# Mutating an antibody Fv against a stress-response A/B barrel protein

The target was a bacterial stress-response A/B barrel domain-containing protein.

Target sequence: MITHIVMWRLKDENKEANKLEIKRLLEDLKGKIEVLESIAVSFNDPQSDPKNFEVILHTTFKNLQDLDIYAKHPEHLKVVDFIKSVVTERVAIDY

Starting Fv, numbered sequentially along each chain: VH: QVQLVQSGAEVKKPGSSVKVSCKASGYTFSDYHIHWVRQAPGQGLEWMGEILPRYSLTDYNQRFKGRVTITADESTSTAYMELSSLRSEDTAVYYCARVQYPLYGALDIWGQGTLVTVSS VL: DIVMTQTPLSLSVTPGQPASISCRSSQSLLDFYGYRSLHWYLQKPGQSPQLLIYEASNRASGVPDRFSGSGSGTDFTLKISRVEAEDVGVYYCMQSLQPPRTFGQGTKLEIK

In silico complex, binder last:
Amino acid sequence: MITHIVMWRLKDENKEANKLEIKRLLEDLKGKIEVLESIAVSFNDPQSDPKNFEVILHTTFKNLQDLDIYAKHPEHLKVVDFIKSVVTERVAIDY
Amino acid sequence: QVQLVQSGAEVKKPGSSVKVSCKASGYTFSDYHIHWVRQAPGQGLEWMGEILPRYSLTDYNQRFKGRVTITADESTSTAYMELSSLRSEDTAVYYCARVQYPLYGALDIWGQGTLVTVSS
Amino acid sequence: DIVMTQTPLSLSVTPGQPASISCRSSQSLLDFYGYRSLHWYLQKPGQSPQLLIYEASNRASGVPDRFSGSGSGTDFTLKISRVEAEDVGVYYCMQSLQPPRTFGQGTKLEIK
């Protein structure tokens, strides 16, 4: 099993609306990408440190080949295009 | 077949505005960025701005700040670029262009161009 | 603004000979996802620009394999292994890393 975690920091413009749209677009991939075993998007707690990353993606895959299929999948790439237009930073880890 | 078809040439007086249309066909209009690029006679290419139609998400070249407005109408699959307070230096061919996946960021389909001439 | 500098600005090439065009950016063009945000276009006389190479080294659909792109970071190269008469026009590099998107000045290729 491979767990793929991504976190983002957003631009200031329309931040709350854009966070919700990131969640909607990413979680909708579950029905579109067969190799995607689980997906969930969550947000930094409003009462937590405001310097934290603002959005977290948690995904799971059978193996690294399936992660690569997800990463290059056309439906995922459409979501990446939106995300790149609304974020300032991205970090990731796979384990 | 993916196409971008632009409105016809225009002749404008200084101080007026122009609105160029770019009608898309052959793909899901709302899902792809449309960019606007201009080219003055004998000159290179200059990026003006972009829109992602589904979200009306725009970005503009600061050189045109306050003068350029980019919009999209999803029901007609048409993007628009309006340039106000026209000057003679705005005489150019105006192109719309689309990004294609996985070519995101690259402009793979271009409109035919619209000549805008600004003269008194 | 990311400045894109092309060299040379003009090329005159004998048919069948190679050509090489350089594009240098004022900062690295590697994006958040590891893609090289550098693209090459050809504008033939009287036409709209057309995409040749995307993400530094990938040929667009229908582009002959005599065209190749290479480079990383700030230094990129477009090569034509054997120039043909139909290759005449102005070549532009463009960065898509961040707004404003910027183009090189263009390189005019002519046949000798």
């Amino acid at each position: 099993m491979i767990t793929h975690i991504v976190m983002w920091r957003l631009k200031d413009e329309n931040k709350e609306a854009n966070k919700l749209e990131i969640k909607r677009l990413l979680e909708d991939l579950k029905g579109k990408i067969e190799v995607l075993e689980s997906i969930a998007v969550s947000f930094n707690d409003p009462q937590s440190d405001p310097k934290n990353f603002e959005v977290i993606l948690h995904t799971t895959f059978k193996n690294l080949q399936d992660l690569d299929i997800y990463a290059k999948h056309p439906e995922h790439l459409k979501v990446v295009d939106f995300i790149k237009s609304v974020v300032t930073e991205r970090v990731a880890i796979d384990y | 077949q993916v196409q971008l078809v632009q409105s016809g040439a225009e002749v404008k007086k200084p101080g007026s505005s122009v609105k160029v249309s770019c009608k898309a066909s052959g793909y899901t209009f709302s899902d792809y960025h449309i960019h606007w690029v201009r080219q003055a006679p004998g000159q290179g290419l200059e990026w003006m701005g972009e829109i992602l139609p589904r979200y009306s998400l725009t970005d503009y070249n600061q050189r045109f700040k306050g003068r350029v407005t980019i919009t999209a109408d999803e029901s007609t699959s048409t993007a628009y670029m309006e340039l106000s307070s026209l000057r003679s230096e705005d005489t150019a061919v105006y192109y719309c262009a689309r990004v294609q996946y996985p070519l995101y960021g690259a402009l793979d389909i271009w409109g035919q161009g619209t000549l805008v001439t600004v003269s008194s | 603004d990311i400045v894109m500098t092309q060299t040379p600005l003009s090329l005159s090439v004998t048919p069948g000979q190679p050509a090489s065009i350089s594009c240098r950016s004022s900062q690295s063009l590697l994006d958040f996802y590891g893609y090289r945000s550098l693209h090459w276009y050809l504008q033939k006389p009287g036409q709209s620009p057309q995409l040749l190479i995307y993400e530094a080294s990938n040929r667009a659909s229908g582009v002959p394999d005599r065209f190749s792109g290479s480079g990383s970071g700030t230094d990129f190269t477009l090569k034509i292994s054997r120039v043909e008469a139909e290759d005449v026009g102005v070549y532009y590099c463009m960065q898509s890393l961040q707004p404003p998107r910027t183009f090189g000045q263009g390189t005019k290729l002519e046949i000798k």

All structures and effects came from comparing computed predictions, and none was measured.

## Heavy-chain L52M

Heavy-chain L52, in CDR-H2, rested against target F82. With L52M, the predicted association seemed to deteriorate. The mutant could not be placed reliably, so its contacts offered no explanation, and the starting design remained the incumbent.

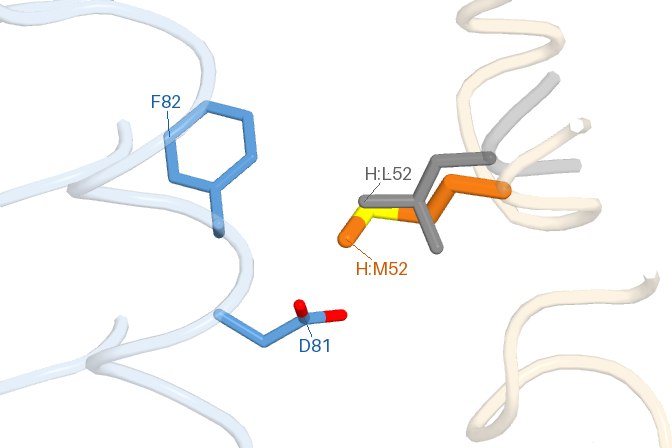
Heavy-chain L52M near target D81 and F82, with the old side chain gray, the new one orange and target residues blue. Here and below, any dashes link polar atoms that lie close in one sampled model; only those that persist from model to model count as bonds in the text.

## Heavy-chain Y101W

Heavy-chain Y101, in CDR-H3, lay against the target's helical L77, K78 and D81 and hydrogen-bonded to D81. For predicted binding, Y101W was harmful. No dependable pose emerged; the larger indole may have fitted the helix poorly.

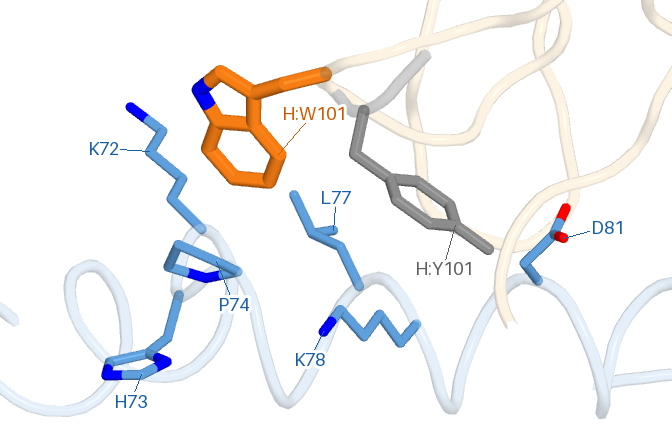
Heavy-chain Y101W near target L77, K78 and D81.

## Heavy-chain Y32E/Y55F with light-chain Y33K

Heavy-chain Y32 grazed target K78, while heavy-chain Y55 touched F82 and hydrogen-bonded to E21. Light-chain Y33 contacted target V80, K84 and R90. With all three replaced, affinity was predicted to fall. The pose was uncertain, and no single mutation could be blamed.

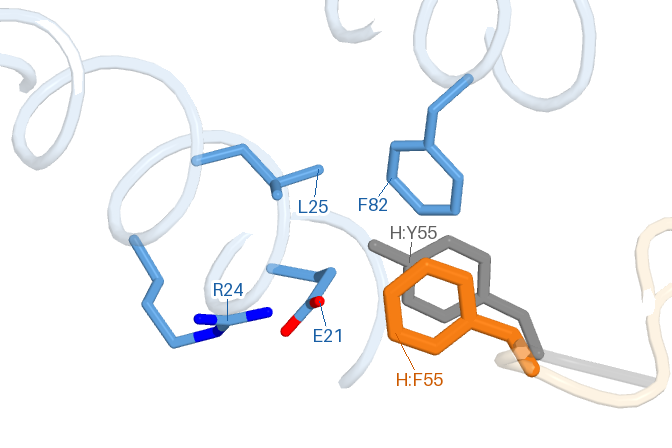
Heavy-chain Y55F, superimposed on the earlier pose, near target E21 and F82.

## Light-chain Y33W

Y33W enlarged the light-chain CDR-L1 ring that met target V80, K84 and R90. Checked in silico, it looked like a downgrade. Without a trustworthy pose, the cause remained unclear.

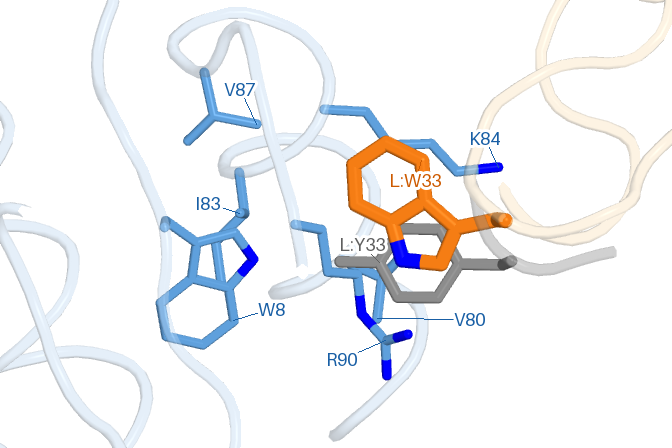
Light-chain Y33W near target V80, K84 and R90.

## Heavy-chain Y104I with light-chain F32L

Heavy-chain Y104 touched target V80 and K84, and light-chain F32 lay along target strand residues T88, E89 and R90. The double mutant was predicted to bind far more strongly and became the incumbent.

Heavy-chain I104 made no lasting target contact, while light-chain L32 still met E89 and R90. Smaller side chains may have let the loops settle better, but the contacts did not explain the gain, and neither mutation was tested alone.

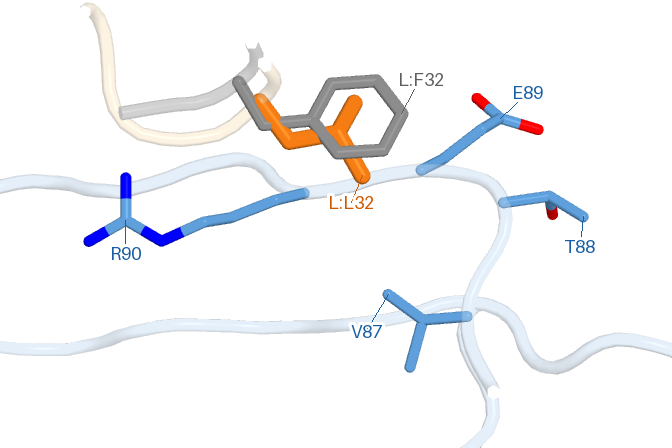
Light-chain F32L near target T88, E89 and R90.

## Heavy-chain Q100N/P102L with light-chain S96L

Heavy-chain P102 brushed target L77; heavy-chain Q100 and light-chain S96 had no persistent target partners. The computed binding verdict was strongly favorable, and all three mutations were carried forward.

Heavy-chain L102 now leaned on target P74, while the other two positions still lacked steady contacts. Leucine's nonpolar surface plausibly suited the proline ring, although changes in loop shape could also have contributed.

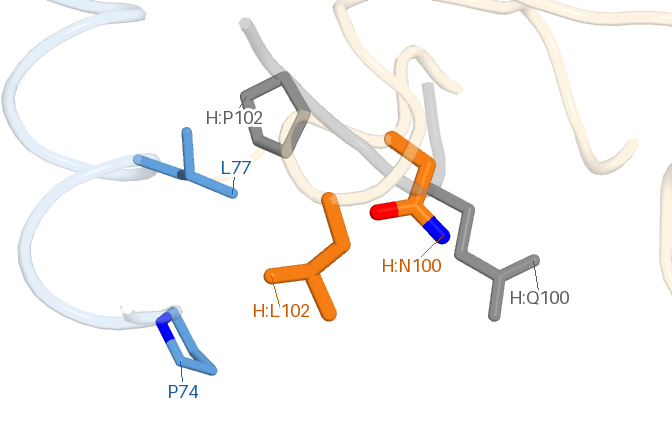
Heavy-chain Q100N/P102L near target P74 and L77, with the old binder superimposed on the new pose.

## Light-chain L32D

Light-chain L32 sat against target E89 and R90. With L32D, the modelled association seemed to hold, and the incumbent kept its leucine.

Aspartate retained contact with R90 and made a backbone hydrogen bond to it. Elsewhere, heavy-chain H33 gained a hydrogen bond to target S85 and heavy-chain L57 met V86, but light-chain Y33 lost the hydrogen bond to target W8 that it made in the incumbent. These changes perhaps cancelled out.

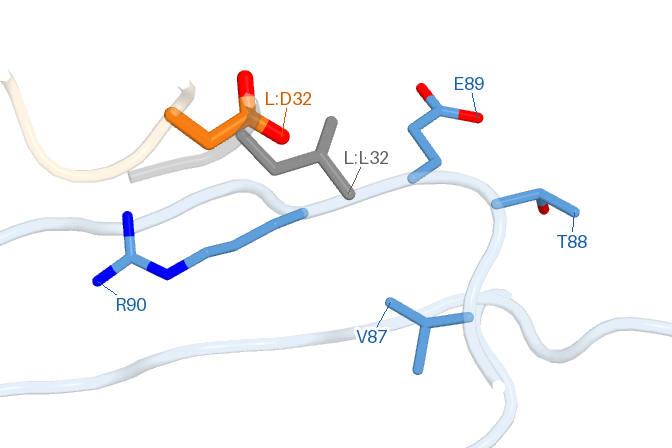
Light-chain L32D near target E89 and R90.

## Heavy-chain Y101W/L102K with light-chain L32K

Heavy-chain Y101 and L102 covered target P74, L77, K78 and D81, and light-chain L32 met E89 and R90. For predicted binding, this combination was very harmful.

Both heavy-chain positions kept their partners, and light-chain K32 touched R90, with a backbone hydrogen bond. Two added positive charges near target K78 and R90 may have been costly, but Y101W had already fared poorly alone.

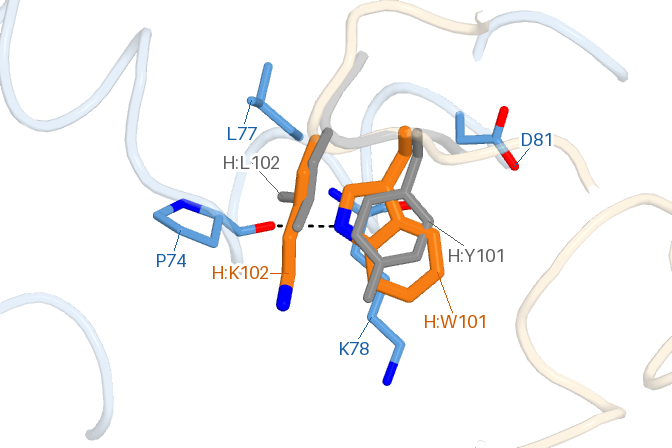
Heavy-chain Y101W/L102K near target P74, L77, K78 and D81.

## Light-chain Y33V

Light-chain Y33 hydrogen-bonded to target W8 and nestled against V80, K84 and R90. With valine there, affinity was expected to fall sharply.

V33 touched only target A71 and V80, probably being too short to span the tyrosine's site. Closer packing of heavy-chain L52 and L57 against target F82 did not compensate.

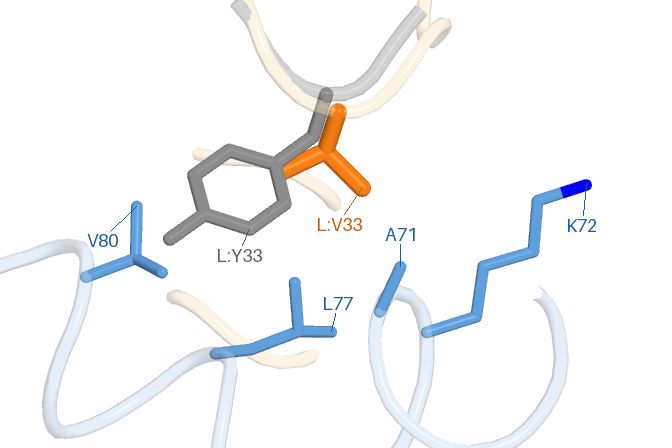
Light-chain Y33V near target A71 and V80, with the old binder superimposed on the new pose.

## Heavy-chain H33N/Y55F with light-chain Y33W

Heavy-chain H33 and Y55 hydrogen-bonded to target D81 and E21, respectively, and light-chain Y33 to target W8. The triple mutant was predicted to bind far less strongly.

Heavy-chain N33 scarcely reached D81, heavy-chain F55 stayed against E21 and F82, and light-chain W33 spread across V80, I83, K84, V87 and R90. The hydrogen bonds had vanished, suggesting that broader packing could not replace them.

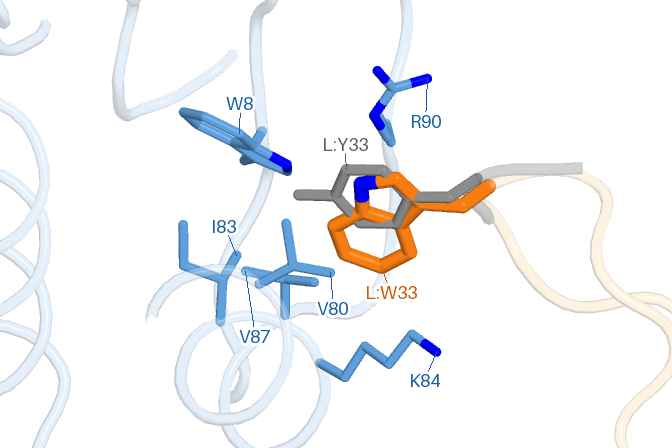
Light-chain Y33W near target W8, I83, V87 and R90.

## Heavy-chain L52Y/Y55F

Heavy-chain L52 only skimmed target F82 in the incumbent, while heavy-chain Y55 touched F82 and hydrogen-bonded to E21. For this pair, the computed binding verdict was unfavorable.

Both new rings met F82, but phenylalanine lacked the hydroxyl for bonding to E21. Either that loss or the bulk at position 52 might have been responsible.

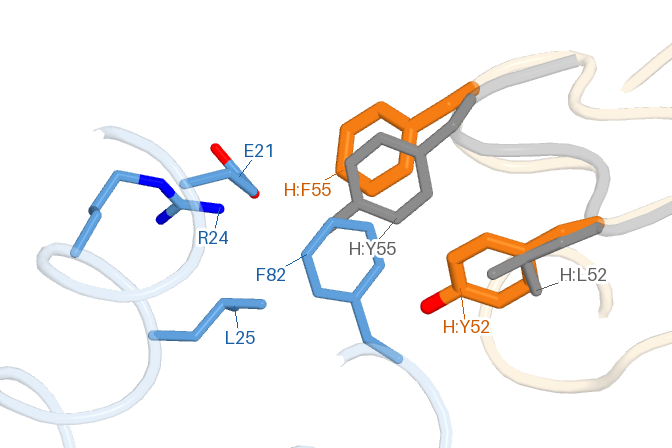
Heavy-chain L52Y/Y55F near target E21 and F82.

## Light-chain Y33M

Light-chain Y33 engaged target W8, V80, K84 and R90. With Y33M, the predicted association seemed to weaken.

Methionine reached V80 and R90 but lost K84 and the hydrogen bond to W8. Together with the other substitutions here, this suggested that both tyrosine's shape and its hydroxyl mattered.

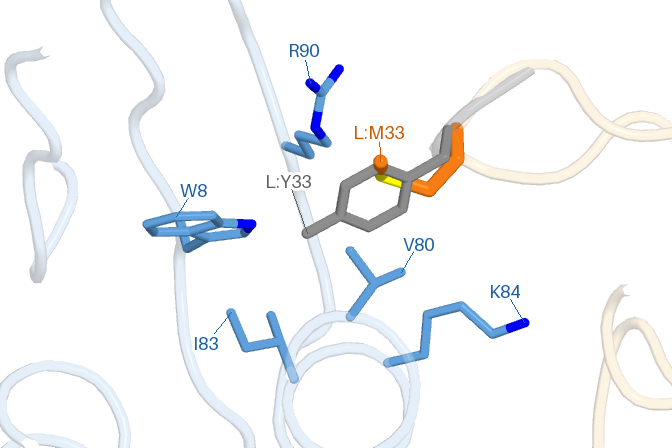
Light-chain Y33M near target W8, V80, K84 and R90.

## Heavy-chain D31T

Heavy-chain D31, in CDR-H1, formed a salt bridge with target K78. For modelled binding, D31T was detrimental.

The neutral threonine made no stable contact, and heavy-chain R54 now lay near the similarly charged target R24. Lost attraction, perhaps compounded by repulsion, was the likely cause.

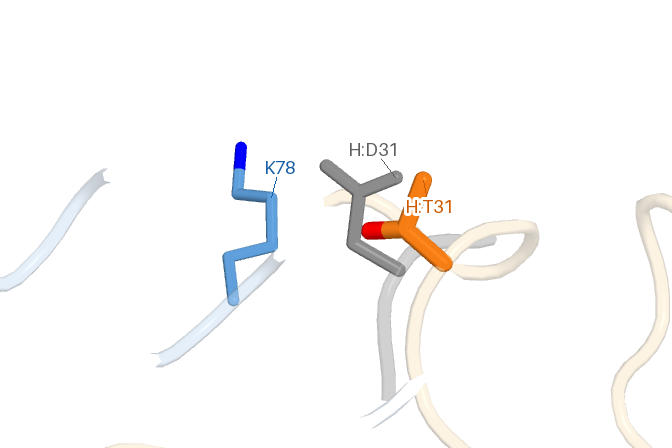
Heavy-chain D31T near target K78.

## Heavy-chain L52G/L57N/Y101T

Heavy-chain L52 lightly touched target F82, heavy-chain L57 grazed S85 and V86, and heavy-chain Y101 covered L77, K78 and D81. With these mutations, affinity was predicted to drop steeply.

No reliable pose was found. Removing so much nonpolar surface may have undermined the interface, though the individual effects could not be separated.

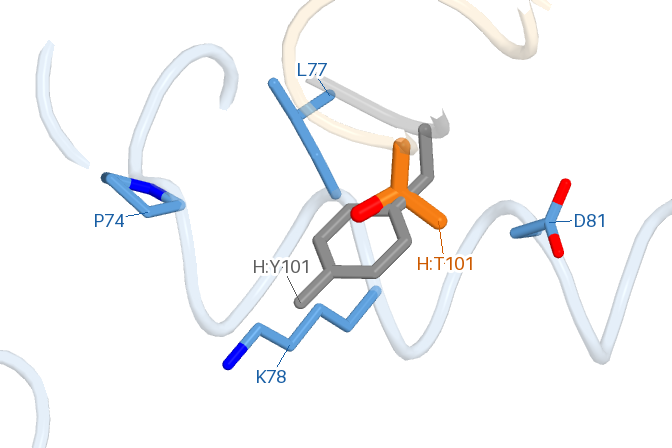
Heavy-chain Y101T near target L77, K78 and D81.

## Heavy-chain V99G

Heavy-chain V99, in CDR-H3, made only glancing contact with target D81. The V99G mutant was predicted to bind more strongly and became the incumbent.

Glycine had no steady target partner, but heavy-chain L57 now rested on target F82. The benefit was probably indirect, with added room or backbone freedom letting the loops adjust.

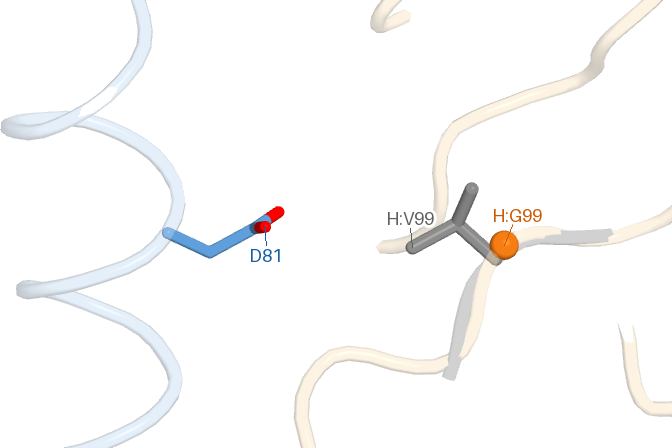
Heavy-chain V99G near target D81.

## Heavy-chain V99G/Q100N/P102L/Y104I with light-chain F32L/S96L

The best design combined these six mutations. Its interface was modelled with confidence, and it was predicted to bind far better than the starting Fv.

Final sequence: VH: QVQLVQSGAEVKKPGSSVKVSCKASGYTFSDYHIHWVRQAPGQGLEWMGEILPRYSLTDYNQRFKGRVTITADESTSTAYMELSSLRSEDTAVYYCARGNYLLIGALDIWGQGTLVTVSS VL: DIVMTQTPLSLSVTPGQPASISCRSSQSLLDLYGYRSLHWYLQKPGQSPQLLIYEASNRASGVPDRFSGSGSGTDFTLKISRVEAEDVGVYYCMQLLQPPRTFGQGTKLEIK

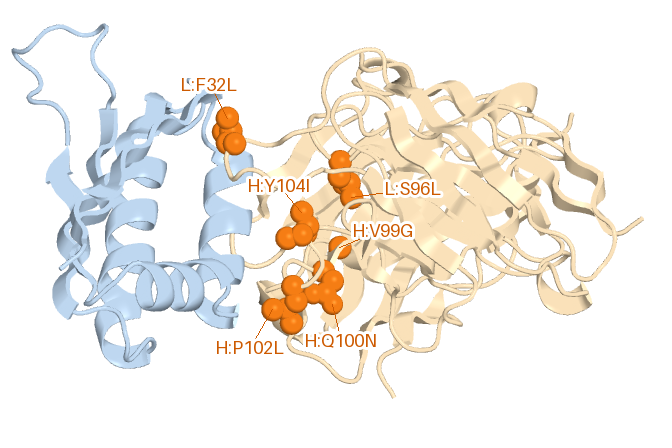
The final complex, with the target pale blue, the binder pale orange and side chains that differ from the start as orange spheres.

## What the predictions favored

The predictions favored tyrosine at light-chain 33, reaching target W8, V80, K84 and R90, and at heavy-chain 101, against target L77, K78 and D81. They also favored an acidic residue at heavy-chain 31, opposite target K78. Light-chain D31 paired similarly with target K84 but was never varied.

Evidence from combined mutations supported the hydrogen-bond donors heavy-chain H33 and Y55, facing target D81 and E21, and nonpolar heavy-chain L57 and L102, against target F82 and P74. Leucine remained the best option tried at heavy-chain 52, while light-chain 32 accepted leucine or aspartate beside target R90. Smaller residues were preferred at heavy-chain 99 and, as a pair, at heavy-chain 104 and light-chain 32.

The predictions argued against replacing the two key tyrosines, even with tryptophan, against breaking the salt bridge to target K78, and against combinations that removed hydrogen-bond donors or placed lysines near the target's basic residues.